Mutating a Minibinder Against a Histidine Kinase

The target is a histidine kinase from Cytophagales, possibly just one domain of it.

Target sequence: MRSVLYGVREADAALFSLAENPFGQWLATVVKPLYATRPEVRAMEQNLQAILHAGQALVQQYQRGQIEEARTGLSTVNTYADKMEELLQTLEKAVVV

Starting binder sequence: MSSKREEAAEELLIYLEELQEEFKALIKKAKKNGKKGLKVIFKLARKYIKQFPEAFEFILEILEELEEEEEEED

A model of the two together, with the target as the first chain:
Amino acid sequence: MRSVLYGVREADAALFSLAENPFGQWLATVVKPLYATRPEVRAMEQNLQAILHAGQALVQQYQRGQIEEARTGLSTVNTYADKMEELLQTLEKAVVV
Amino acid sequence: MSSKREEAAEELLIYLEELQEEFKALIKKAKKNGKKGLKVIFKLARKYIKQFPEAFEFILEILEELEEEEEEED
């Protein structure tokens, strides 16, 4: 009921849209301006887009009961998430300078 | 099974939306902390990026359990 009243389809678009996702907005409006020349920024944008795309596919696989495909897709999301964490840690250390 | 699968997938979407709203709120709060706010924001971002796949893993375990129960239904 809460998800239906909240517009689940609209939430789906925002959840998996790089431009509408709060994490993606933070990258574009805060990280990118601060680290404009750093290659980590482009890598983060690419990884986030891959995470969001894979995540959207996972939701569809869950809805269809495609559990074997979902296990593979989850492994992919975890790989990109680990890489994203490394990139975030690298930029966090750069702030200290 | 199909109805329960759809319910599990919807619960995932609800939880992911809650994670995003929480992240957005925490970012706003961290901006008020002045000179160390950026480091706090990076730590929050690292936490959020880990929570995303964890949510999917939790729901997958539920779906796997539902598949096993389906076999017992007969």

Every structure and binding outcome here comes from computation, not from experiment.

Problem: Might the K39R mutant be expected to bind the target more poorly?

Solution: No; binding should be similar. On the binder's second helix, K39 rests against target V95. Arginine keeps that contact and adds a hydrogen bond to the V95 backbone, while binder F23 gains target W26 and binder A9 loses target Q63. The exchange brings no clear benefit, so the starting design remains the parent.

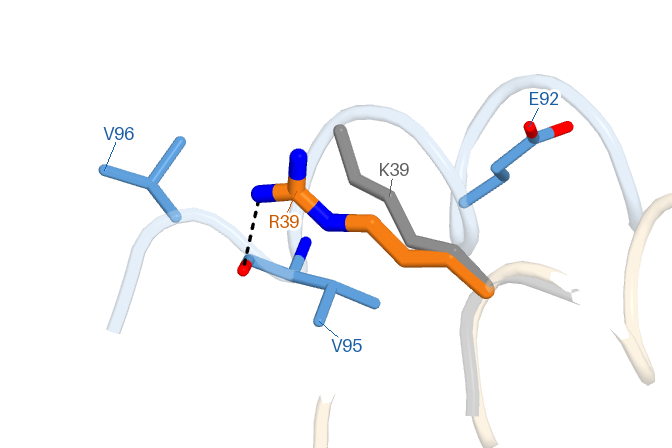
K39R beside target E92, V95 and V96, with the old side chain gray, the new one orange and the target's residues blue. Only one of the repeated predictions is pictured each time, with dashes for its possible hydrogen bonds; the text follows the consensus of the predictions, so the two can differ.

Problem: Can I order I41Q without worrying about losing predicted binding?

Solution: Yes, binding should improve. I41, on the second helix, packs against target W26. Glutamine still packs there and also hydrogen-bonds to the tryptophan, something isoleucine's side chain cannot do, which plausibly explains the gain. Binder F23 and F42 pick up target W26 and V31, respectively, although binder K50 loses its salt bridge to target E85. This mutant becomes the parent.

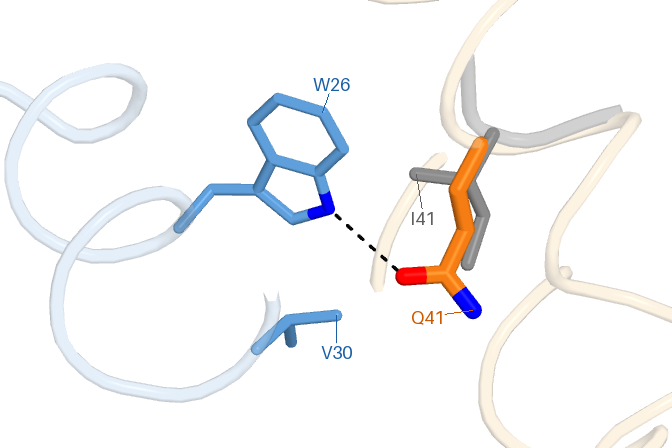
I41Q with target W26 and V30.

Problem: Is predicted binding diminished in the Q20N, K31E, L63I mutant?

Solution: No; it is enhanced. On the first helix, the shorter N20 keeps target P22 but gives up L15, and position 31 only grazes the target with either charge. On the second, I63 meets target Y62 and I67 as leucine did. Binder Y48 gains a hydrogen bond to target N21 and binder L13 packs against target F16, while binder K39 and F42 lose target V95, and F42 also loses V31. No single mutation can take the credit, and all three pass into the new parent.

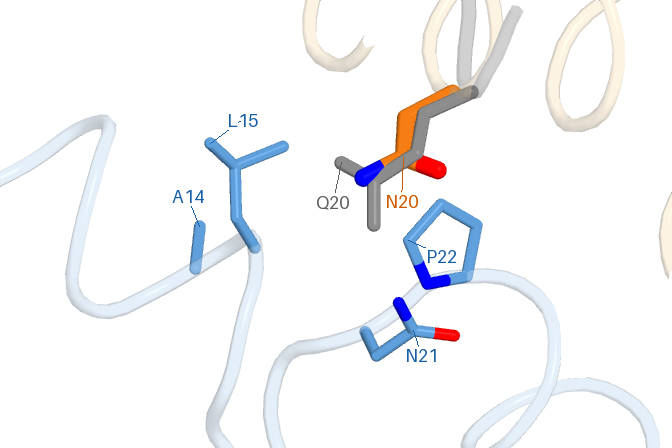
Q20N with target A14, L15, N21 and P22.

Problem: Might E67V be expected to weaken binding?

Solution: No; this mutant should bind better. Late in the second helix, binder E67 scarcely reaches target I67, whereas valine packs against both I67 and G65. A small hydrophobic side chain probably suits this nonpolar spot better than a carboxylate. Binder E64 also settles against target I67, and binder R5 hydrogen-bonds to the backbone of target Q63. E67V joins the parent.

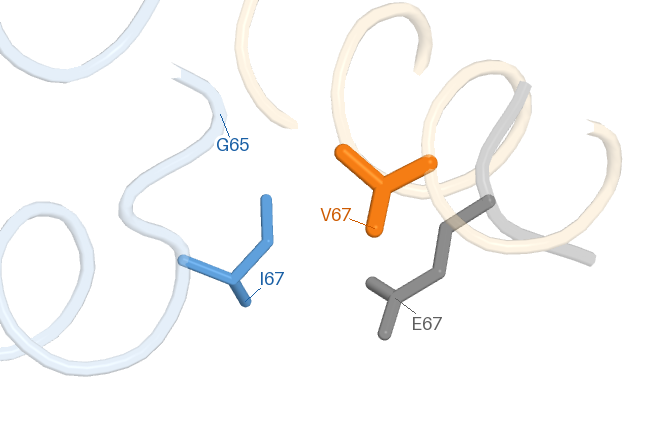
E67V with target G65 and I67.

Problem: Can I order the K24R, K50R, P53V mutant without expecting to lose binding?

Solution: Yes, binding should hold steady. Binder R24 lies against target P22 just as lysine did. R50 forms a salt bridge with target E85, where K50 had no lasting partner, and V53 packs on target V77, which proline only brushed. These additions look attractive, yet together they bring no clear predicted gain, and the parent is retained.

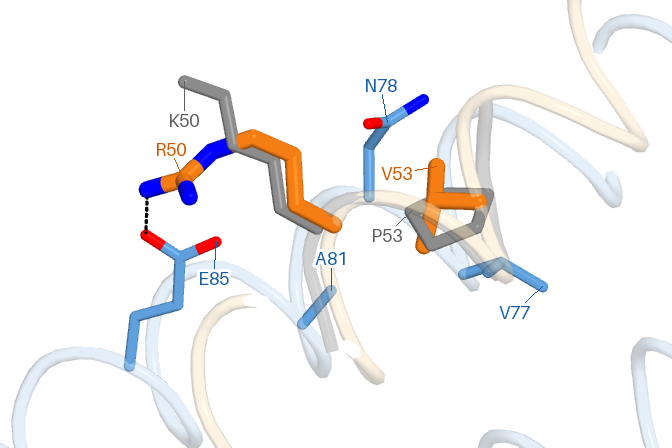
P53V and K50R with target V77, N78, A81 and E85.

Problem: Is modelled binding diminished by E6Q, F42L and I63V together?

Solution: No, it is undiminished. Binder Q6 reaches target Q63, where glutamate made no stable contact, and V63 keeps target Y62 and I67. At binder position 42, leucine holds on to target W26, L91 and E92 but loses the phenylalanine's contacts with Y35 and L88. A smaller hydrophobe seems adequate here, though the other mutations could be compensating. The parent stays.

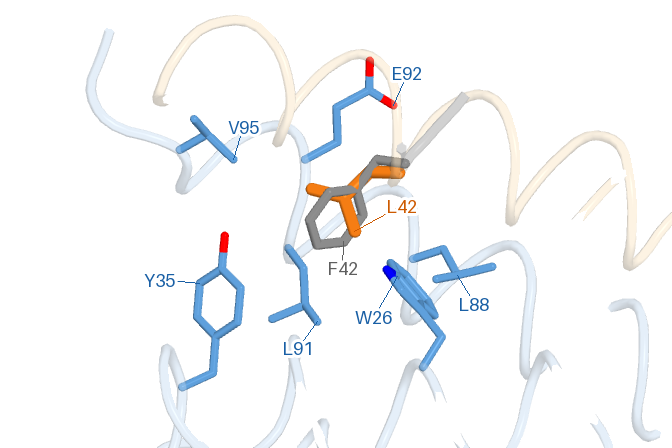
F42L among target W26, Y35, L88, L91, E92 and V95.

Problem: Might the R5Q, E31I, F52N mutant be expected to bind more poorly?

Solution: Yes, far poorer binding is expected. In the parent, R5 packs against target Q63 and G65 and hydrogen-bonds to the Q63 backbone, while F52 sits on target I51 and L52. Neither Q5 nor N52 keeps a lasting contact, and the binder shifts on the target. Position 31 merely grazes target V30 either way. Losing the arginine's reach, the ring's hydrophobic packing, or both is the likely cause. The mutant is discarded.

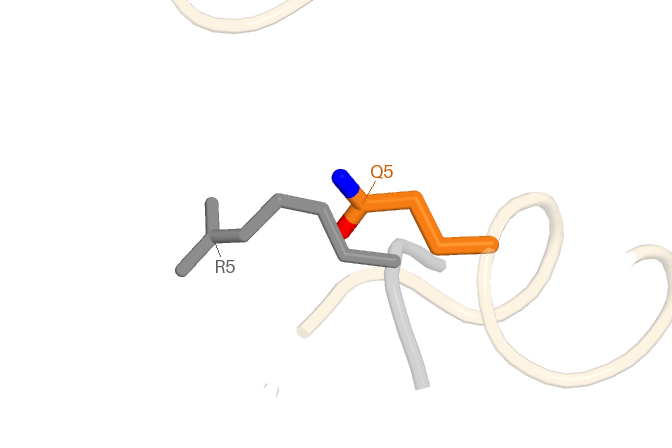
R5Q, with the old binder laid onto the new pose and no target residue near enough to draw.

Problem: Can I order F42L, F56L and I59T together without risking predicted binding?

Solution: Yes, binding should be about the same. Binder L42 again loses target Y35 and L88. Binder L56 gives up packing on target F16, G55 and Y62, but keeps L58 and its backbone hydrogen bond to Y62, and gains V77. T59 still touches target Y62, and binder L60 adds target A70 and L74. Repacking may offset the smaller side chains. The parent is unchanged.

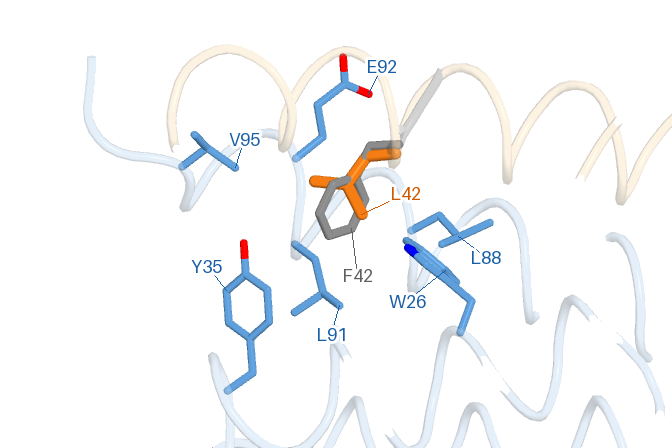
F42L with target W26, Y35, L88, L91, E92 and V95.

Problem: Is computed binding diminished by K24R alone?

Solution: No, it is about level. Both side chains lie against target P22 from the first helix, and arginine adds a hydrogen bond to target Q25. Such a bond may do little more than replace one with water, which would explain the lack of benefit. The parent keeps K24.

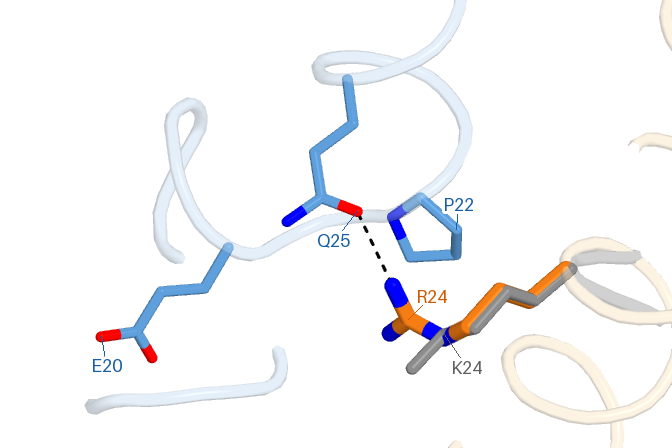
K24R with target E20, P22 and Q25.

Problem: Might E68A be expected to make binding poorer?

Solution: No; binding should be similar. Neither glutamate nor alanine at this position, late in the second helix, has a lasting contact with the target, so there is apparently little to lose or gain. The parent keeps E68.

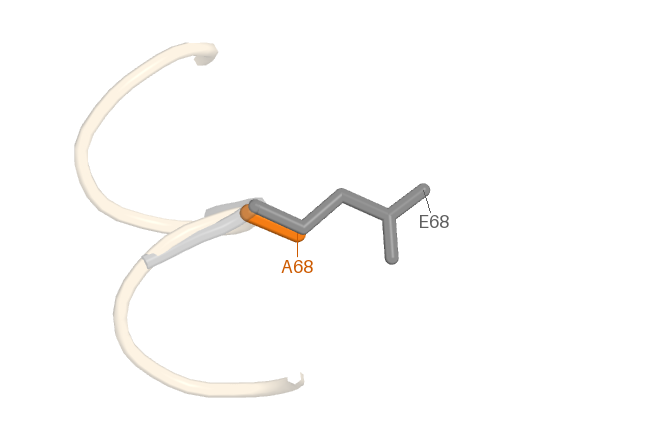
E68A, with no target residue near enough to draw.

Problem: Can I order the R5D, F23V, F52S mutant and expect to keep binding?

Solution: No, predicted binding drops sharply, and the binder cannot be placed reliably on the target. The mutations remove R5, which held target Q63 and G65; binder F23, which packed on target P22, F23 and W26; and F52, which covered target I51 and L52. Reversing a charge and removing two aromatic rings plausibly undermines several footholds at once, though their shares cannot be separated. The parent stands.

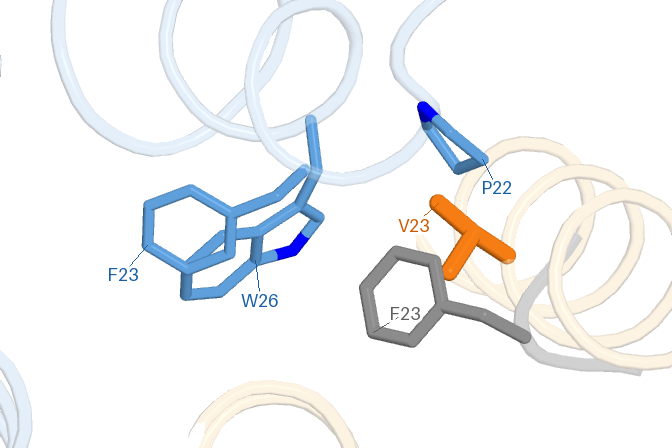
F23V with target P22, F23 and W26.

Problem: Is predicted binding diminished in the E17K mutant?

Solution: No, it is undiminished. On the first helix, E17 packs against target A11 and L15, while lysine keeps only L15. Since opposite charges do equally well, the contact probably relies on the side chain's carbon stem more than its tip. The parent keeps E17.

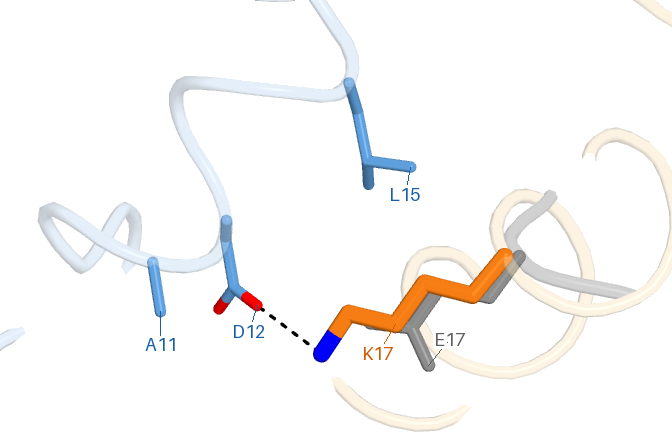
E17K with target A11, D12 and L15.

Problem: Might the L16G, K24E, I27L mutant be expected to bind more poorly?

Solution: Yes, poorer binding is expected. Binder L16 packs on target L15, which glycine hardly reaches, while E24 and L27 preserve the contacts with target P22 and W26. Binder E17, F23 and F52 also lose target L15, W26 and L52, respectively. Glycine is a reasonable suspect, since it removes a hydrophobic side chain and tends to destabilize helices, but it is not tested alone. The parent is kept.

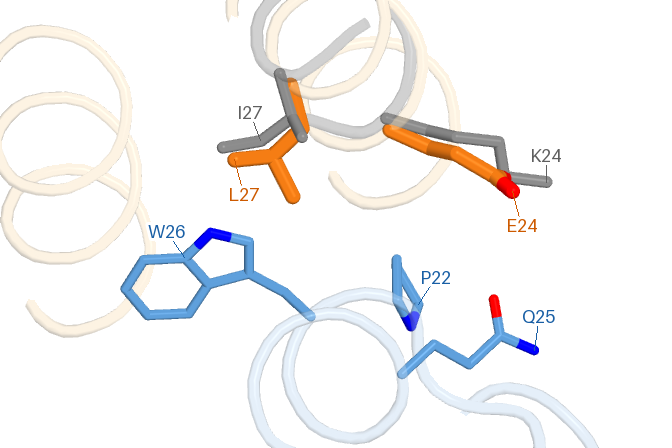
K24E and I27L with target P22, Q25 and W26.

Problem: Can I order I63V without worrying about a predicted loss of binding?

Solution: Yes, binding should hold steady. Valine is one carbon smaller than isoleucine but still reaches target Y62 and I67 from the second helix. The site appears to accept either branched hydrophobe, and the parent keeps I63.

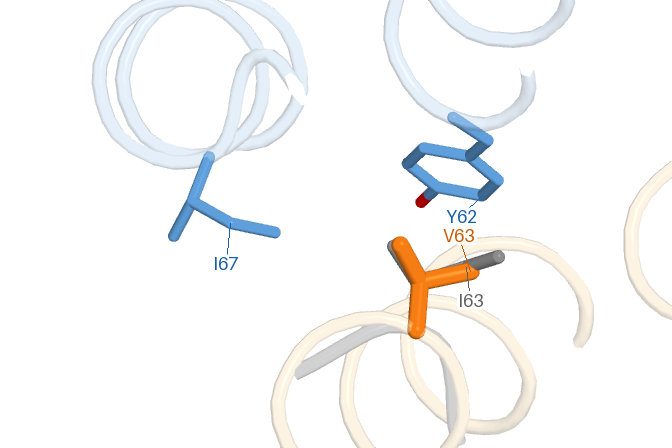
I63V with target Y62 and I67.

Problem: Is modelled binding diminished in the F42L, R46M, P53N mutant?

Solution: No, it is much the same. Binder L42 makes its familiar reduced set of contacts. M46 loses the arginine's salt bridges to target E85 and E92 but packs on L88, Q89 and E92. N53 packs on target V77, N78 and A81 and hydrogen-bonds to N78, while binder K39 forms a salt bridge with target E92. These gains may balance the losses. The parent stays.

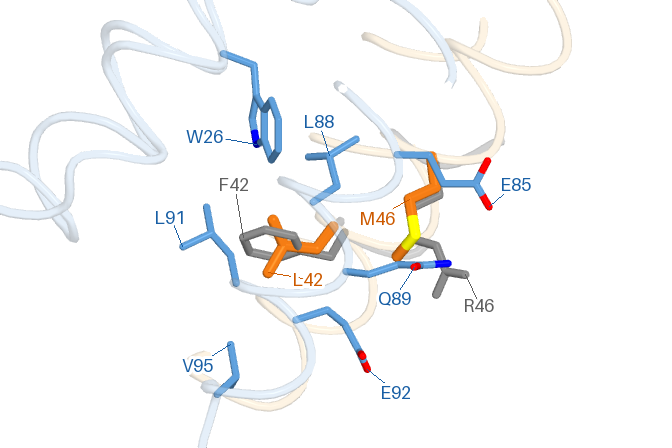
F42L and R46M with target W26, E85, L88, Q89, L91, E92 and V95.

Problem: Might E10W be expected to weaken binding?

Solution: No; binding should be similar. On the first helix, E10 just brushes target L5, whereas tryptophan packs against target V4 and V8. The contacts do not explain why this extra hydrophobic packing brings no gain. The parent keeps E10.

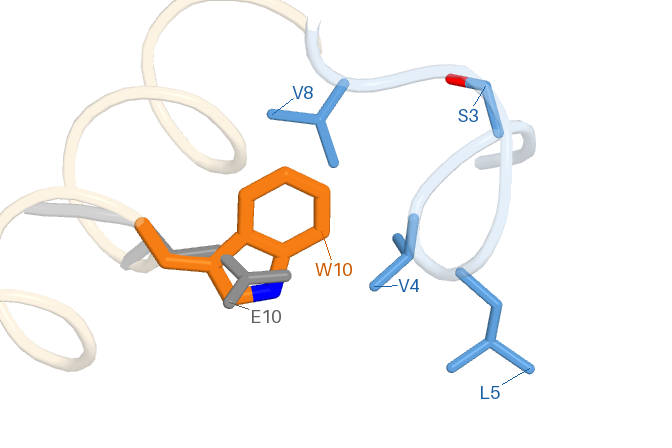
E10W with target S3, V4, L5 and V8.

Problem: Can I order E31I alone without expecting to lose binding?

Solution: Yes, binding should hold steady. Isoleucine packs on target V30, which glutamate only grazed, while binder E17 loses target L15. Because E31I is tolerated alone, the large drop for R5Q, E31I and F52N more likely comes from position 5, position 52 or both. The parent keeps E31.

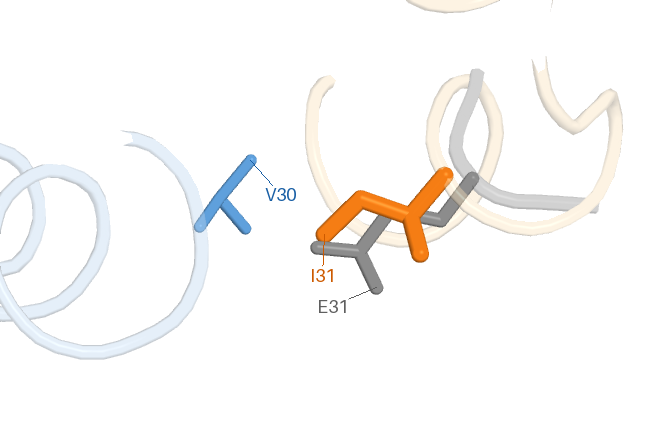
E31I with target V30.

Problem: Is predicted binding diminished by L38K?

Solution: No, it is undiminished. On the second helix, L38 packs against target L34 and V95. Lysine loses V95 but keeps L34, presumably using its carbon chain while its charge stays in water. The parent keeps L38.

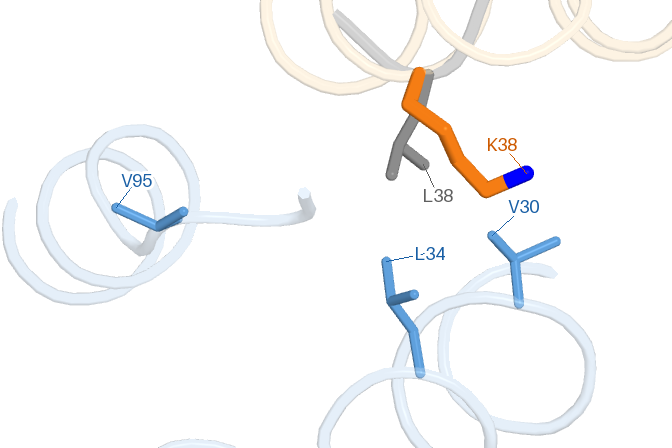
L38K with target V30, L34 and V95.

The best design is the parent carrying Q20N, K31E, I41Q, L63I and E67V. It is predicted to bind far better than the starting design, with a confidently modelled interface.

Final binder sequence: MSSKREEAAEELLIYLEELNEEFKALIKKAEKNGKKGLKVQFKLARKYIKQFPEAFEFILEIIEELVEEEEEED

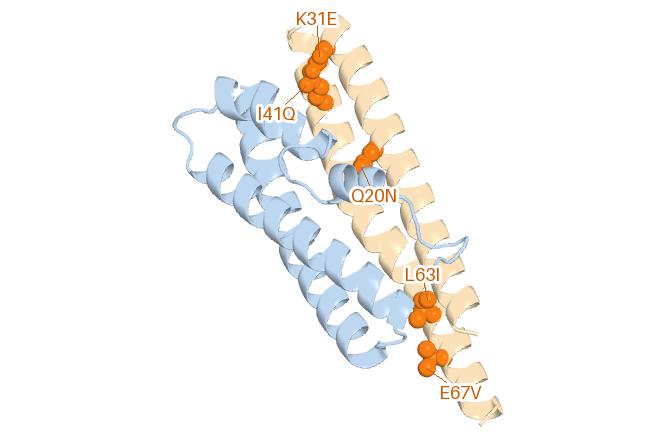
The final complex, with the target pale blue, the binder pale orange and side chains that differ from the start as orange spheres.

What does this target want from a binder? The predictions favor a largely hydrophobic face across both helices. Binder L13 and L16 cover target L15; binder F23, I27, F42 and A45 surround target W26; binder I49 and F52 meet target I51; and binder L12, F56, I59, L60 and I63 gather around target Y62. Leucine is tolerated at 42 and 56 in the combinations tried, as is valine at 63.

The clearest predicted gains come from glutamine at binder position 41, which both packs on and hydrogen-bonds to target W26, and valine at 67, against target G65 and I67. N20, E31 and I63 are favored as a group. Binder R46 and E64 supply salt bridges, although those of R46 appear replaceable, and extra contacts from positions 10, 24, 31 and 39 bring no clear gain.

The predictions favor keeping arginine at binder position 5, aromatic rings at 23 and 52, and leucine at 16. They argue against shorter polar or acidic residues at 5 and 52, a smaller side chain at 23, and glycine at 16, with the caution that each of these appears only alongside other mutations.